A surface that mixes hydrocarbon side chains with amides, hydroxyls and carboxylates poses a double problem for a binder. The nonpolar groups favor burial, while any polar group buried beside them loses its water and needs another partner. The site considered here was such a surface, formed of loops and a short stretch of helix on a MoaD/ThiS family protein from Chitinophagaceae. Every structure and binding outcome below was predicted by computation, and none was measured.

The target sequence was: MPLTVSLFGQLSDITGSNIIEVENVIDTNSLINNIKERFPLIKDNKFAVAVDKKIIRENTLLTEQSLVALLPPFSGG

The starting binder, a nanobody of 122 residues, was: QVQLVESGGGSVQAGGSLRLSCAASGSTSSIRLMGWYRQAPGKQRELVAAILTSGLTKYADFVKGRFTISRDNAKNTVYLQMNSLKPEDTAVYYCKAMARIRPGSPSYDPYWGQGTQVTVSS

The predicted pose of the binder on its target:
Amino acid sequence: MPLTVSLFGQLSDITGSNIIEVENVIDTNSLINNIKERFPLIKDNKFAVAVDKKIIRENTLLTEQSLVALLPPFSGG
Amino acid sequence: QVQLVESGGGSVQAGGSLRLSCAASGSTSSIRLMGWYRQAPGKQRELVAAILTSGLTKYADFVKGRFTISRDNAKNTVYLQMNSLKPEDTAVYYCKAMARIRPGSPSYDPYWGQGTQVTVSS
């Protein structure tokens, strides 16, 4: 079952959608590397990763039910 | 190619304990995640617990406090210690591994064991 990833701000412009599906990943490191391989321009952008509505600072294990979002840098309240 | 063999299933009275084992063989150096899923009759397969090679773990909410996943790197084996078993824990328990499709790949292939039956009687 693929994992759904929400993309916000200019990140969605790079992928062409505010939602993409990612298969066969196990943690946030593998997810991010998978996305960078598919959409190389992502590498030129800074972003935070949220898992289950919590911004993560370290590699985090993902399951089929994980809610993942990529967020552009905070620029206002 | 990865092969997974589960053992340790069986029948136990409610409140009892069982320890499941899953031994991996084949191309085991590519494995980065191992875990346990279960499927009761008429239900969908669901995560029980998973562990990364780094030691990071995740448990399903229904398991919290009762089951512990651990691994023995030297034996390429993961364990599920199940305590305080309840009749609703009755299911076939499956071992799963995720292995890199090639060195350095961000993508993984899933591998499953045959399953081991756990039956908890009241």
């Amino acid at each position: 079952m693929p994992l759904t990833v929400s993309l916000f701000g200019q990140l969605s412009d790079i992928t062409g959608s505010n939602i993409i599906e990612v298969e066969n990943v196990i943690d946030t490191n593998s997810l991010i590397n998978n996305i960078k391989e598919r959409f190389p321009l992502i590498k030129d952008n800074k972003f935070a990763v949220a898992v289950d509505k919590k911004i993560i600072r370290e590699n985090t294990l993902l399951t089929e039910q994980s809610l993942v979002a990529l967020l552009p840098p905070f620029s206002g309240g | 190619q990865v092969q997974l063999v589960e053992s340790g299933g069986g029948s136990v009275q409610a409140g009892g304990s069982l320890r499941l084992s899953c031994a991996a063989s084949g191309s085991t150096s590519s494995i980065r995640l191992m875990g346990w899923y279960r499927q009761a009759p008429g239900k969908q397969r669901e995560l029980v617990a998973a562990i990364l090679t780094s030691g990071l773990t995740k448990y399903a909410d229904f398991v919290k406090g009762r089951f512990t996943i651990s691994r023995d790197n030297a034996k390429n084996t993961v364990y599920l210690q199940m305590n305080s078993l309840k009749p609703e824990d009755t299911a076939v328990y499956y071992c799963k591994a995720m292995a890199r499709i090639r060195p350095g790949s961000p993508s993984y292939d899933p591998y499953w064991g045959q399953g081991t039956q756990v039956t908890v009687s009241s």

Residues are numbered sequentially along each chain, without an antibody numbering scheme. In the starting model, binder residues L33 in CDR1 and A50, L52, L56 and K58 in CDR2 gathered around target L61, with L33 and L52 also reaching target I26. Binder Y37, in the framework, formed a hydrogen bond with target E64, and binder K96 made a salt bridge to the same glutamate. The rest of CDR3 ran past target N24 and I26 toward the helix. Each candidate was compared with the parent, meaning the best design up to that point. All substitutions were in the binder.

Given S107Q, the first candidate was expected to roughly equal the parent in binding. The CDR3 serine had formed a hydrogen bond with target N34, whereas the longer glutamine only grazed target N24 and N34. That bond therefore appeared dispensable, but nothing was gained, and the serine stayed.

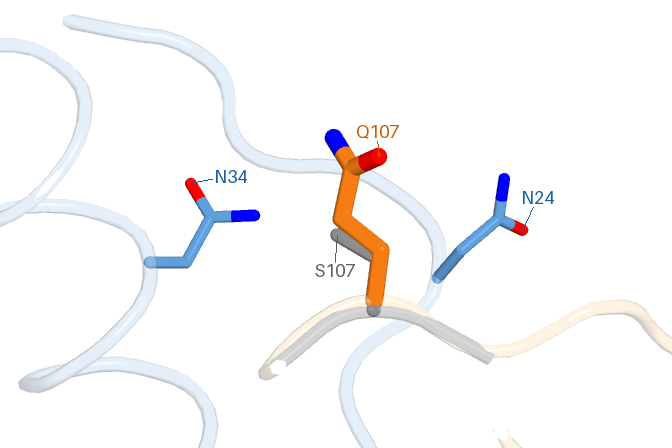
S107Q is shown near target N24 and N34, with the old side chain gray, the new one orange and target residues blue. The close-ups each come from a single predicted structure, whose polar contacts are dashed; the text follows the consensus of the predictions, so the two can differ.

With L33E+S107R, the binder was predicted to hold the target far less firmly, and it could not be placed reliably. A carboxylate replaced the leucine that had rested against target I26 and L61, and a large cation replaced the serine beside target N34. Burying charge between aliphatic side chains is costly, although either substitution could have been responsible.

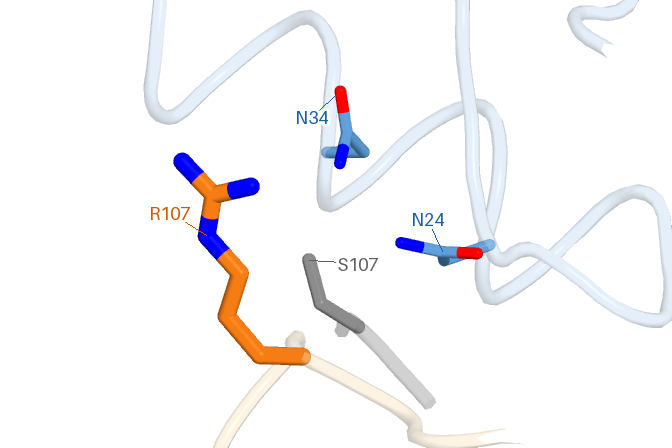
S107R is overlaid on the parent's pose, near target N24 and N34.

Once L33I was introduced alone, predicted binding fell steeply, again without a dependable model of the complex. Isoleucine is as nonpolar as leucine but branches closer to the backbone. The position facing target I26 and L61 thus seemed sensitive to shape, with hydrophobicity alone insufficient.

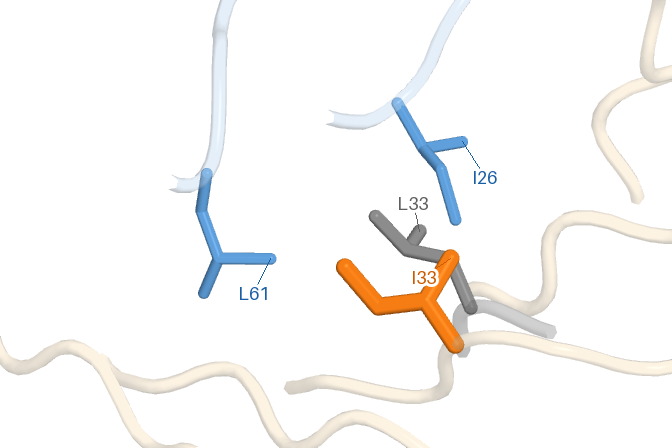
L33I is shown with target I26 and L61.

The S107V candidate was computed to bind far more weakly than the parent and had no well-defined position on the target. Losing the hydrogen bond to target N34 was an incomplete explanation, since glutamine had lost it without penalty. A branched, nonpolar side chain may have suited this loop or its polar surroundings poorly.

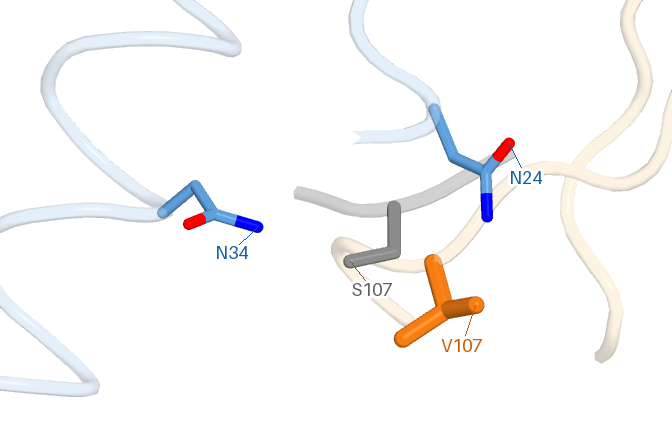
S107V is superposed on the parent's pose beside target N24 and N34.

Carrying R32L+R102K+Y108K, the binder formed a much weaker predicted interaction, and its placement was uncertain. The arginines had made only glancing contact, R32 in CDR1 with target I26 and R102 in CDR3 with target E37. Y108, also in CDR3, had lain against target N24, I26 and S30 and shared a backbone-to-backbone hydrogen bond with N24. Its replacement was the likeliest cause, though it was not isolated.

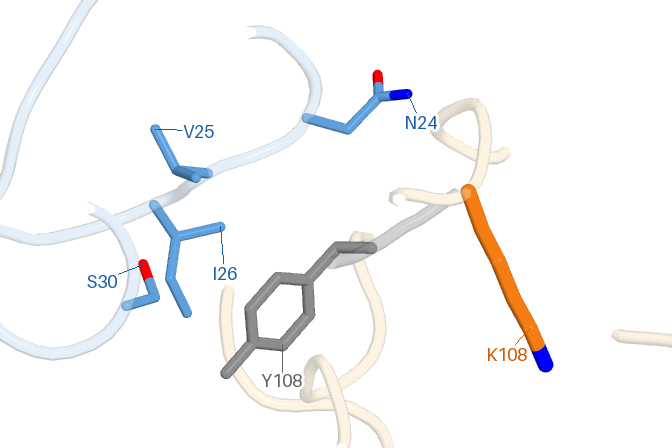
Y108K is laid over the parent's pose, with target N24, V25, I26 and S30.

Given Y108Q alone, the candidate was expected to fall far short of the parent, and no trustworthy complex emerged. Glutamine could in principle make the same backbone hydrogen bond, so the loss pointed to the side chain. A flexible amide probably could not cover target I26 and S30 as the broad ring had.

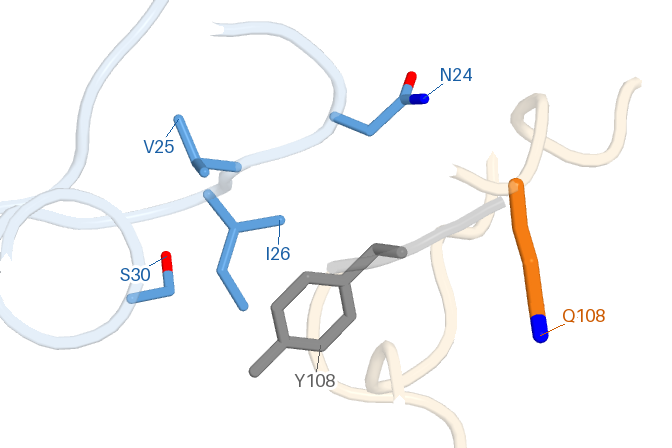
Y108Q appears on the parent's pose next to target N24, V25, I26 and S30.

With L33Q+Y108L, the modelled hold on the target was far weaker, and the binder found no convincing position. An amide replaced the leucine beside target I26 and L61, while an aliphatic group replaced the ring over target I26 and S30. Because both contacts changed together, neither substitution could be judged separately.

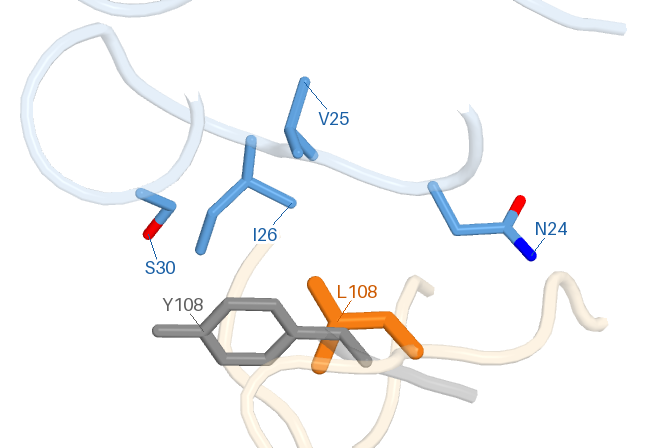
Y108L is shown with target N24, V25, I26 and S30.

When Y108V was tried alone, predicted binding decreased sharply and the complex was poorly defined. Valine offered a nonpolar surface to target I26 but much less reach than tyrosine. Together with Y108Q, this suggested that the ring's size and flatness mattered.

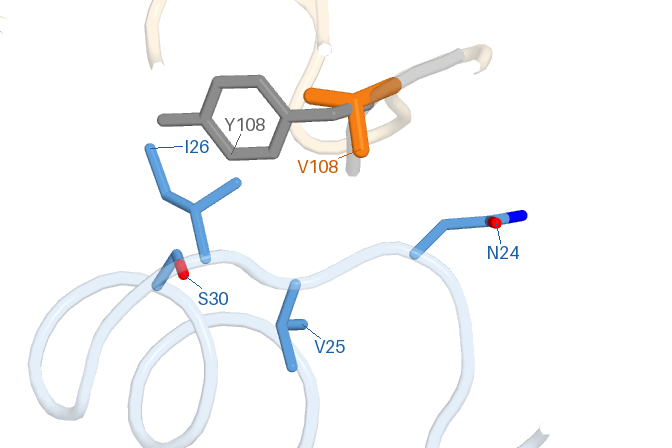
Y108V is overlaid on the parent's pose, facing target N24, V25, I26 and S30.

The L33Y+L56R+K58R candidate was predicted to bind much more weakly and could not be positioned with confidence. All three original residues had touched target L61, with L56 also meeting target T60 and K58 meeting target T63. A ring and two guanidinium groups may have crowded this patch, but their separate effects were unknown.

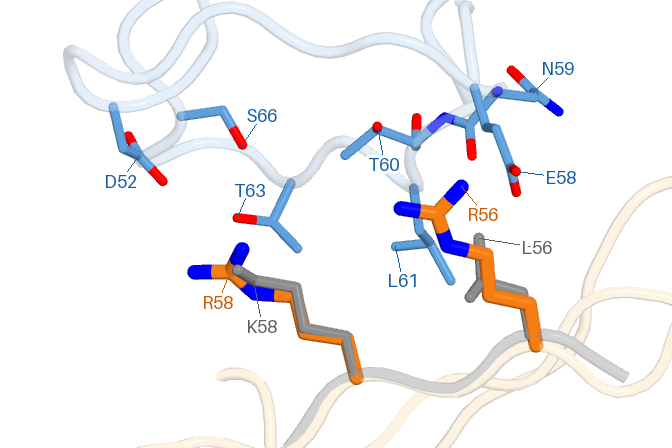
L56R and K58R are superposed on the parent's pose, among target residues including D52, T60, L61 and T63.

Carrying L52R+L56W+P106T, the binder made a far weaker computed interaction, with no reliable geometry. Binder L52 had contacted target I26, D27 and L61, L56 had adjoined target T60 and L61, and P106 in CDR3 had met target N33, N34 and E37. Added bulk, buried charge or a looser loop could each have contributed, and any attraction between arginine and target D27 apparently did not compensate.

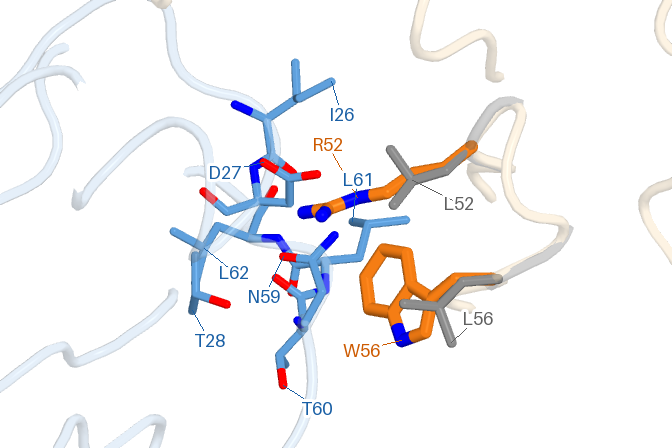
L52R and L56W are laid over the parent's pose, near target residues including I26, D27, T60 and L61.

Given S107H+Y108L, the candidate was expected to bind far less well than the parent, and its placement was again unresolved. It gave up both the serine that bonded to target N34 and the ring against target I26 and S30. The result agreed with the earlier losses at position 108 and revealed little about histidine itself.

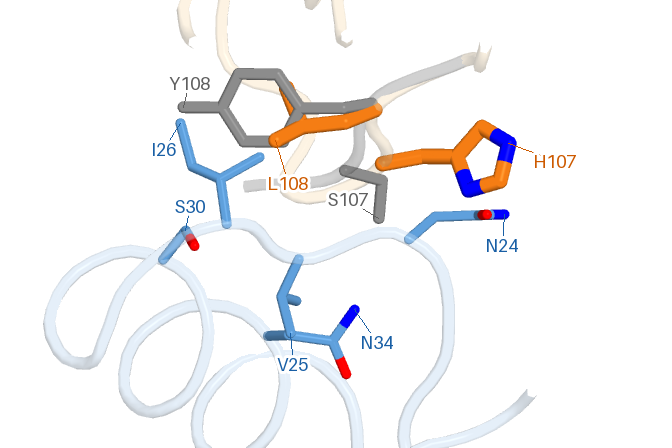
S107H and Y108L appear on the parent's pose with target N24, V25, I26, S30 and N34.

With L33Q+S54D, the binder was predicted to hold the target more firmly, and this candidate became the parent. Where leucine had offered only nonpolar contact with target I26 and L61, glutamine stayed against I26 and formed hydrogen bonds to the backbone of target I26 and L62. Its neutral amide can both donate and accept, which suits exposed peptide groups. Position 54 in CDR2 had no consistent target contact before or after, and binder K58 lost its contact with target T63. Glutamine was the more plausible source of the gain, though it was never tested alone. In hindsight, the setback with L33Q+Y108L probably came from removing the tyrosine.

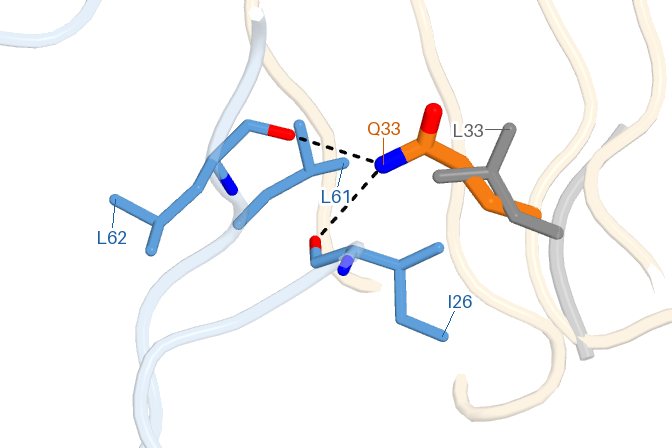
L33Q is shown with target I26, L61 and L62.

Once L56Q was added, binding was expected to increase, and the substitution was carried forward. In the parent, this CDR2 leucine had only brushed target N59 and L61. Glutamine formed hydrogen bonds to the backbone of both and lay against target T60 and L61. Binder K58 regained target T63, while binder L52 drew away from target D27. Here the gain belonged to a single substitution, probably because the amide satisfied backbone groups that leucine could not.

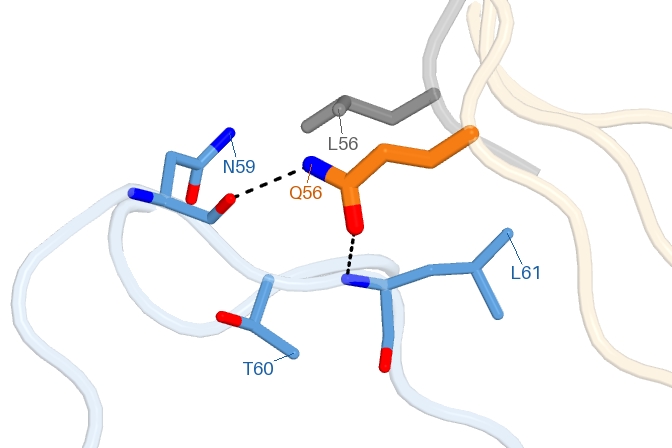
L56Q is shown beside target N59, T60 and L61.

The T57V candidate was computed to bind about as strongly as the parent, which was retained. Threonine and valine are similar in shape, and each made only marginal contact with target L61. The hydroxyl at this CDR2 position seemed to matter little.

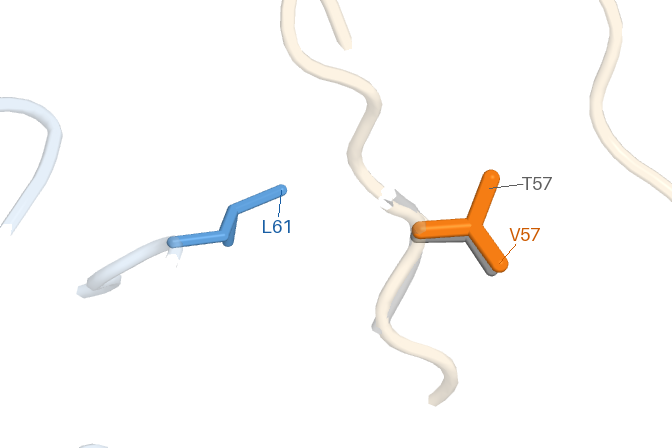
T57V is shown with target L61.

Carrying P106T+Y108I, the binder formed a weaker predicted interaction than the parent. Proline had rested against target N33 and E37, but threonine found no steady partner. Isoleucine kept contact with target I26 while losing the tyrosine's contact with target S30 and the backbone bond to target N24. Binder K58 also left target T63. Reduced coverage by CDR3 offered a reasonable explanation, without showing which substitution cost more.

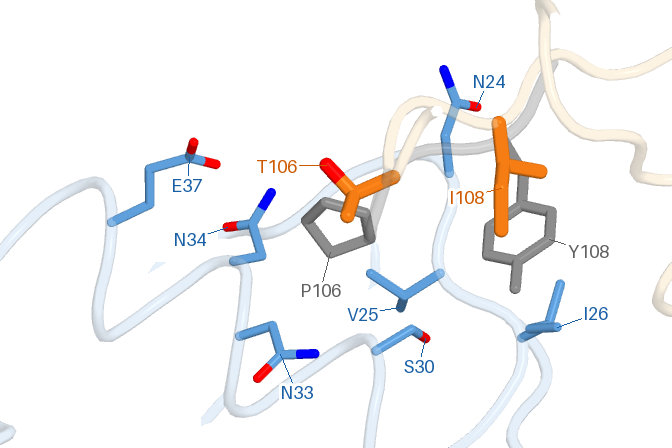
P106T and Y108I are shown with target residues including N24, I26, S30, N33 and E37.

Given Q56R+M98A, the candidate was expected to fall well below the parent, a large loss that left no credible complex. Arginine displaced the amide bonded to the backbone of target N59 and L61, and alanine removed most of the CDR3 side chain that had covered target N24 and I26. Either change could have been enough.

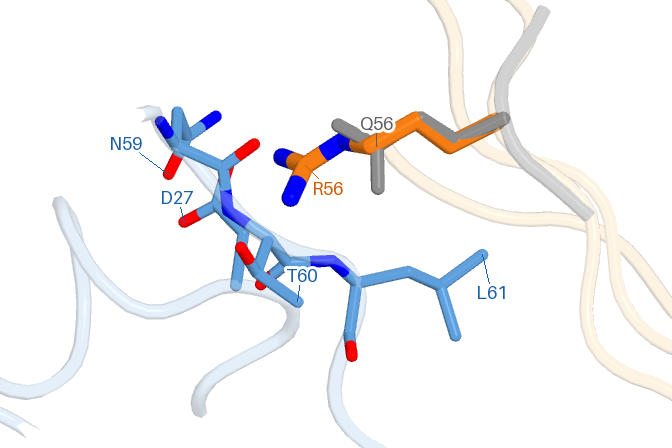
Q56R is overlaid on the parent's pose, with target D27, N59, T60 and L61.

With R32S+L52M, the binder held the target less firmly in the prediction. Binder R32 lay against target I26 in this parent, and the short serine scarcely reached it. Methionine preserved the leucine's contacts with target I26 and L61 and added target D27, while binder K58 lost target T63. Thinner coverage of I26 or methionine's greater flexibility may have outweighed the added contact.

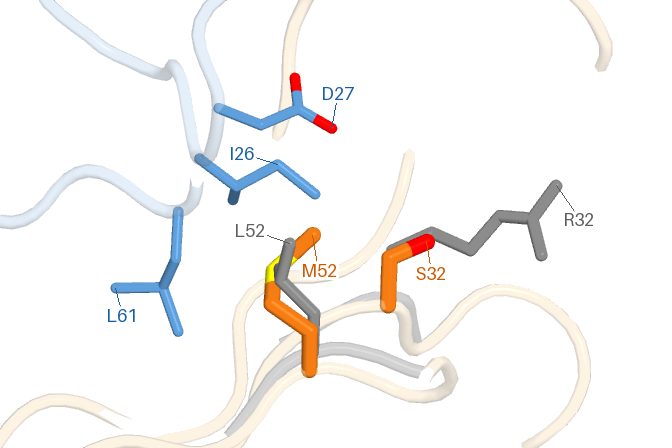
R32S and L52M are shown with target I26, D27 and L61.

Once T57V+P106M+D109T was introduced, predicted binding rose above that of the parent, and all three substitutions were kept. Valine again only skimmed target L61, and position 109 in CDR3 had no stable target contact as either aspartate or threonine. Methionine exchanged the proline's contacts with target N33 and E37 for a place along the helix, against target N29, S30 and N33. The gain came despite the loss of binder K58's contact with target T63 and of binder Y108's backbone bond to target N24. Since T57V alone had been neutral, the methionine was a likely contributor, though removing the charge at 109 may also have helped.

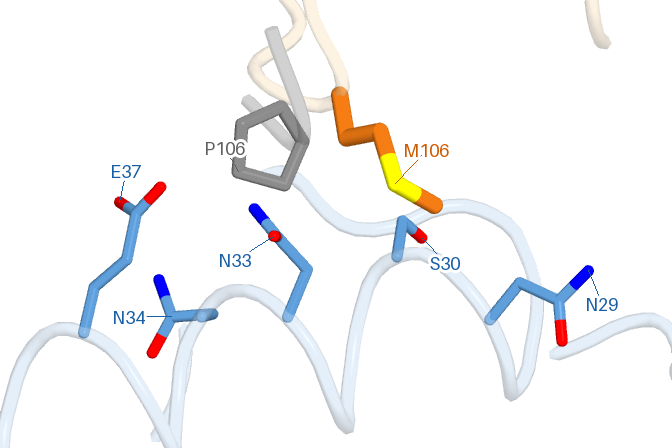
P106M is shown with target N29, S30, N33, N34 and E37.

This was the best design overall. It combined L33Q+S54D+L56Q+T57V+P106M+D109T, had a confidently modelled interface, and was predicted to bind far better than the starting nanobody.

Its sequence was: QVQLVESGGGSVQAGGSLRLSCAASGSTSSIRQMGWYRQAPGKQRELVAAILTDGQVKYADFVKGRFTISRDNAKNTVYLQMNSLKPEDTAVYYCKAMARIRPGSMSYTPYWGQGTQVTVSS

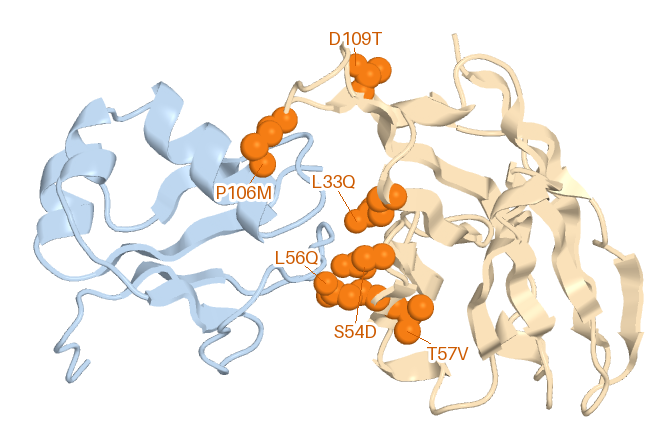
The whole final complex is shown with the target pale blue, the binder pale orange and the side chains that differ from the start as orange spheres.

The predictions favored a binder that covered target I26 and L61 while supplying partners for the backbone around them. Binder R32, A50, L52, M98 and Y108 provided much of the cover, and glutamines at 33 and 56 provided the hydrogen bonds, with the clearest evidence at 56. Tyrosine was preferred at 108, apparently for its ring, since the best design did without its backbone bond. A long, uncharged side chain at 106 appeared to suit the helix. In the final model, binder Y37 and K96 still engaged target E64, binder L47 lay against target T63 and Q65, and binder K58 formed a salt bridge with target D52, although none of these contacts was tested in isolation.

The clearest things to avoid were isoleucine at binder position 33, valine at 107 and smaller replacements for Y108. New charges or bulky rings at 33, 52 and 56, and shortened side chains at 32 and 98, were also disfavored, though only in combinations. Above all, the models favored close coverage of the target's nonpolar side chains, with neutral amides placed where its backbone lay open.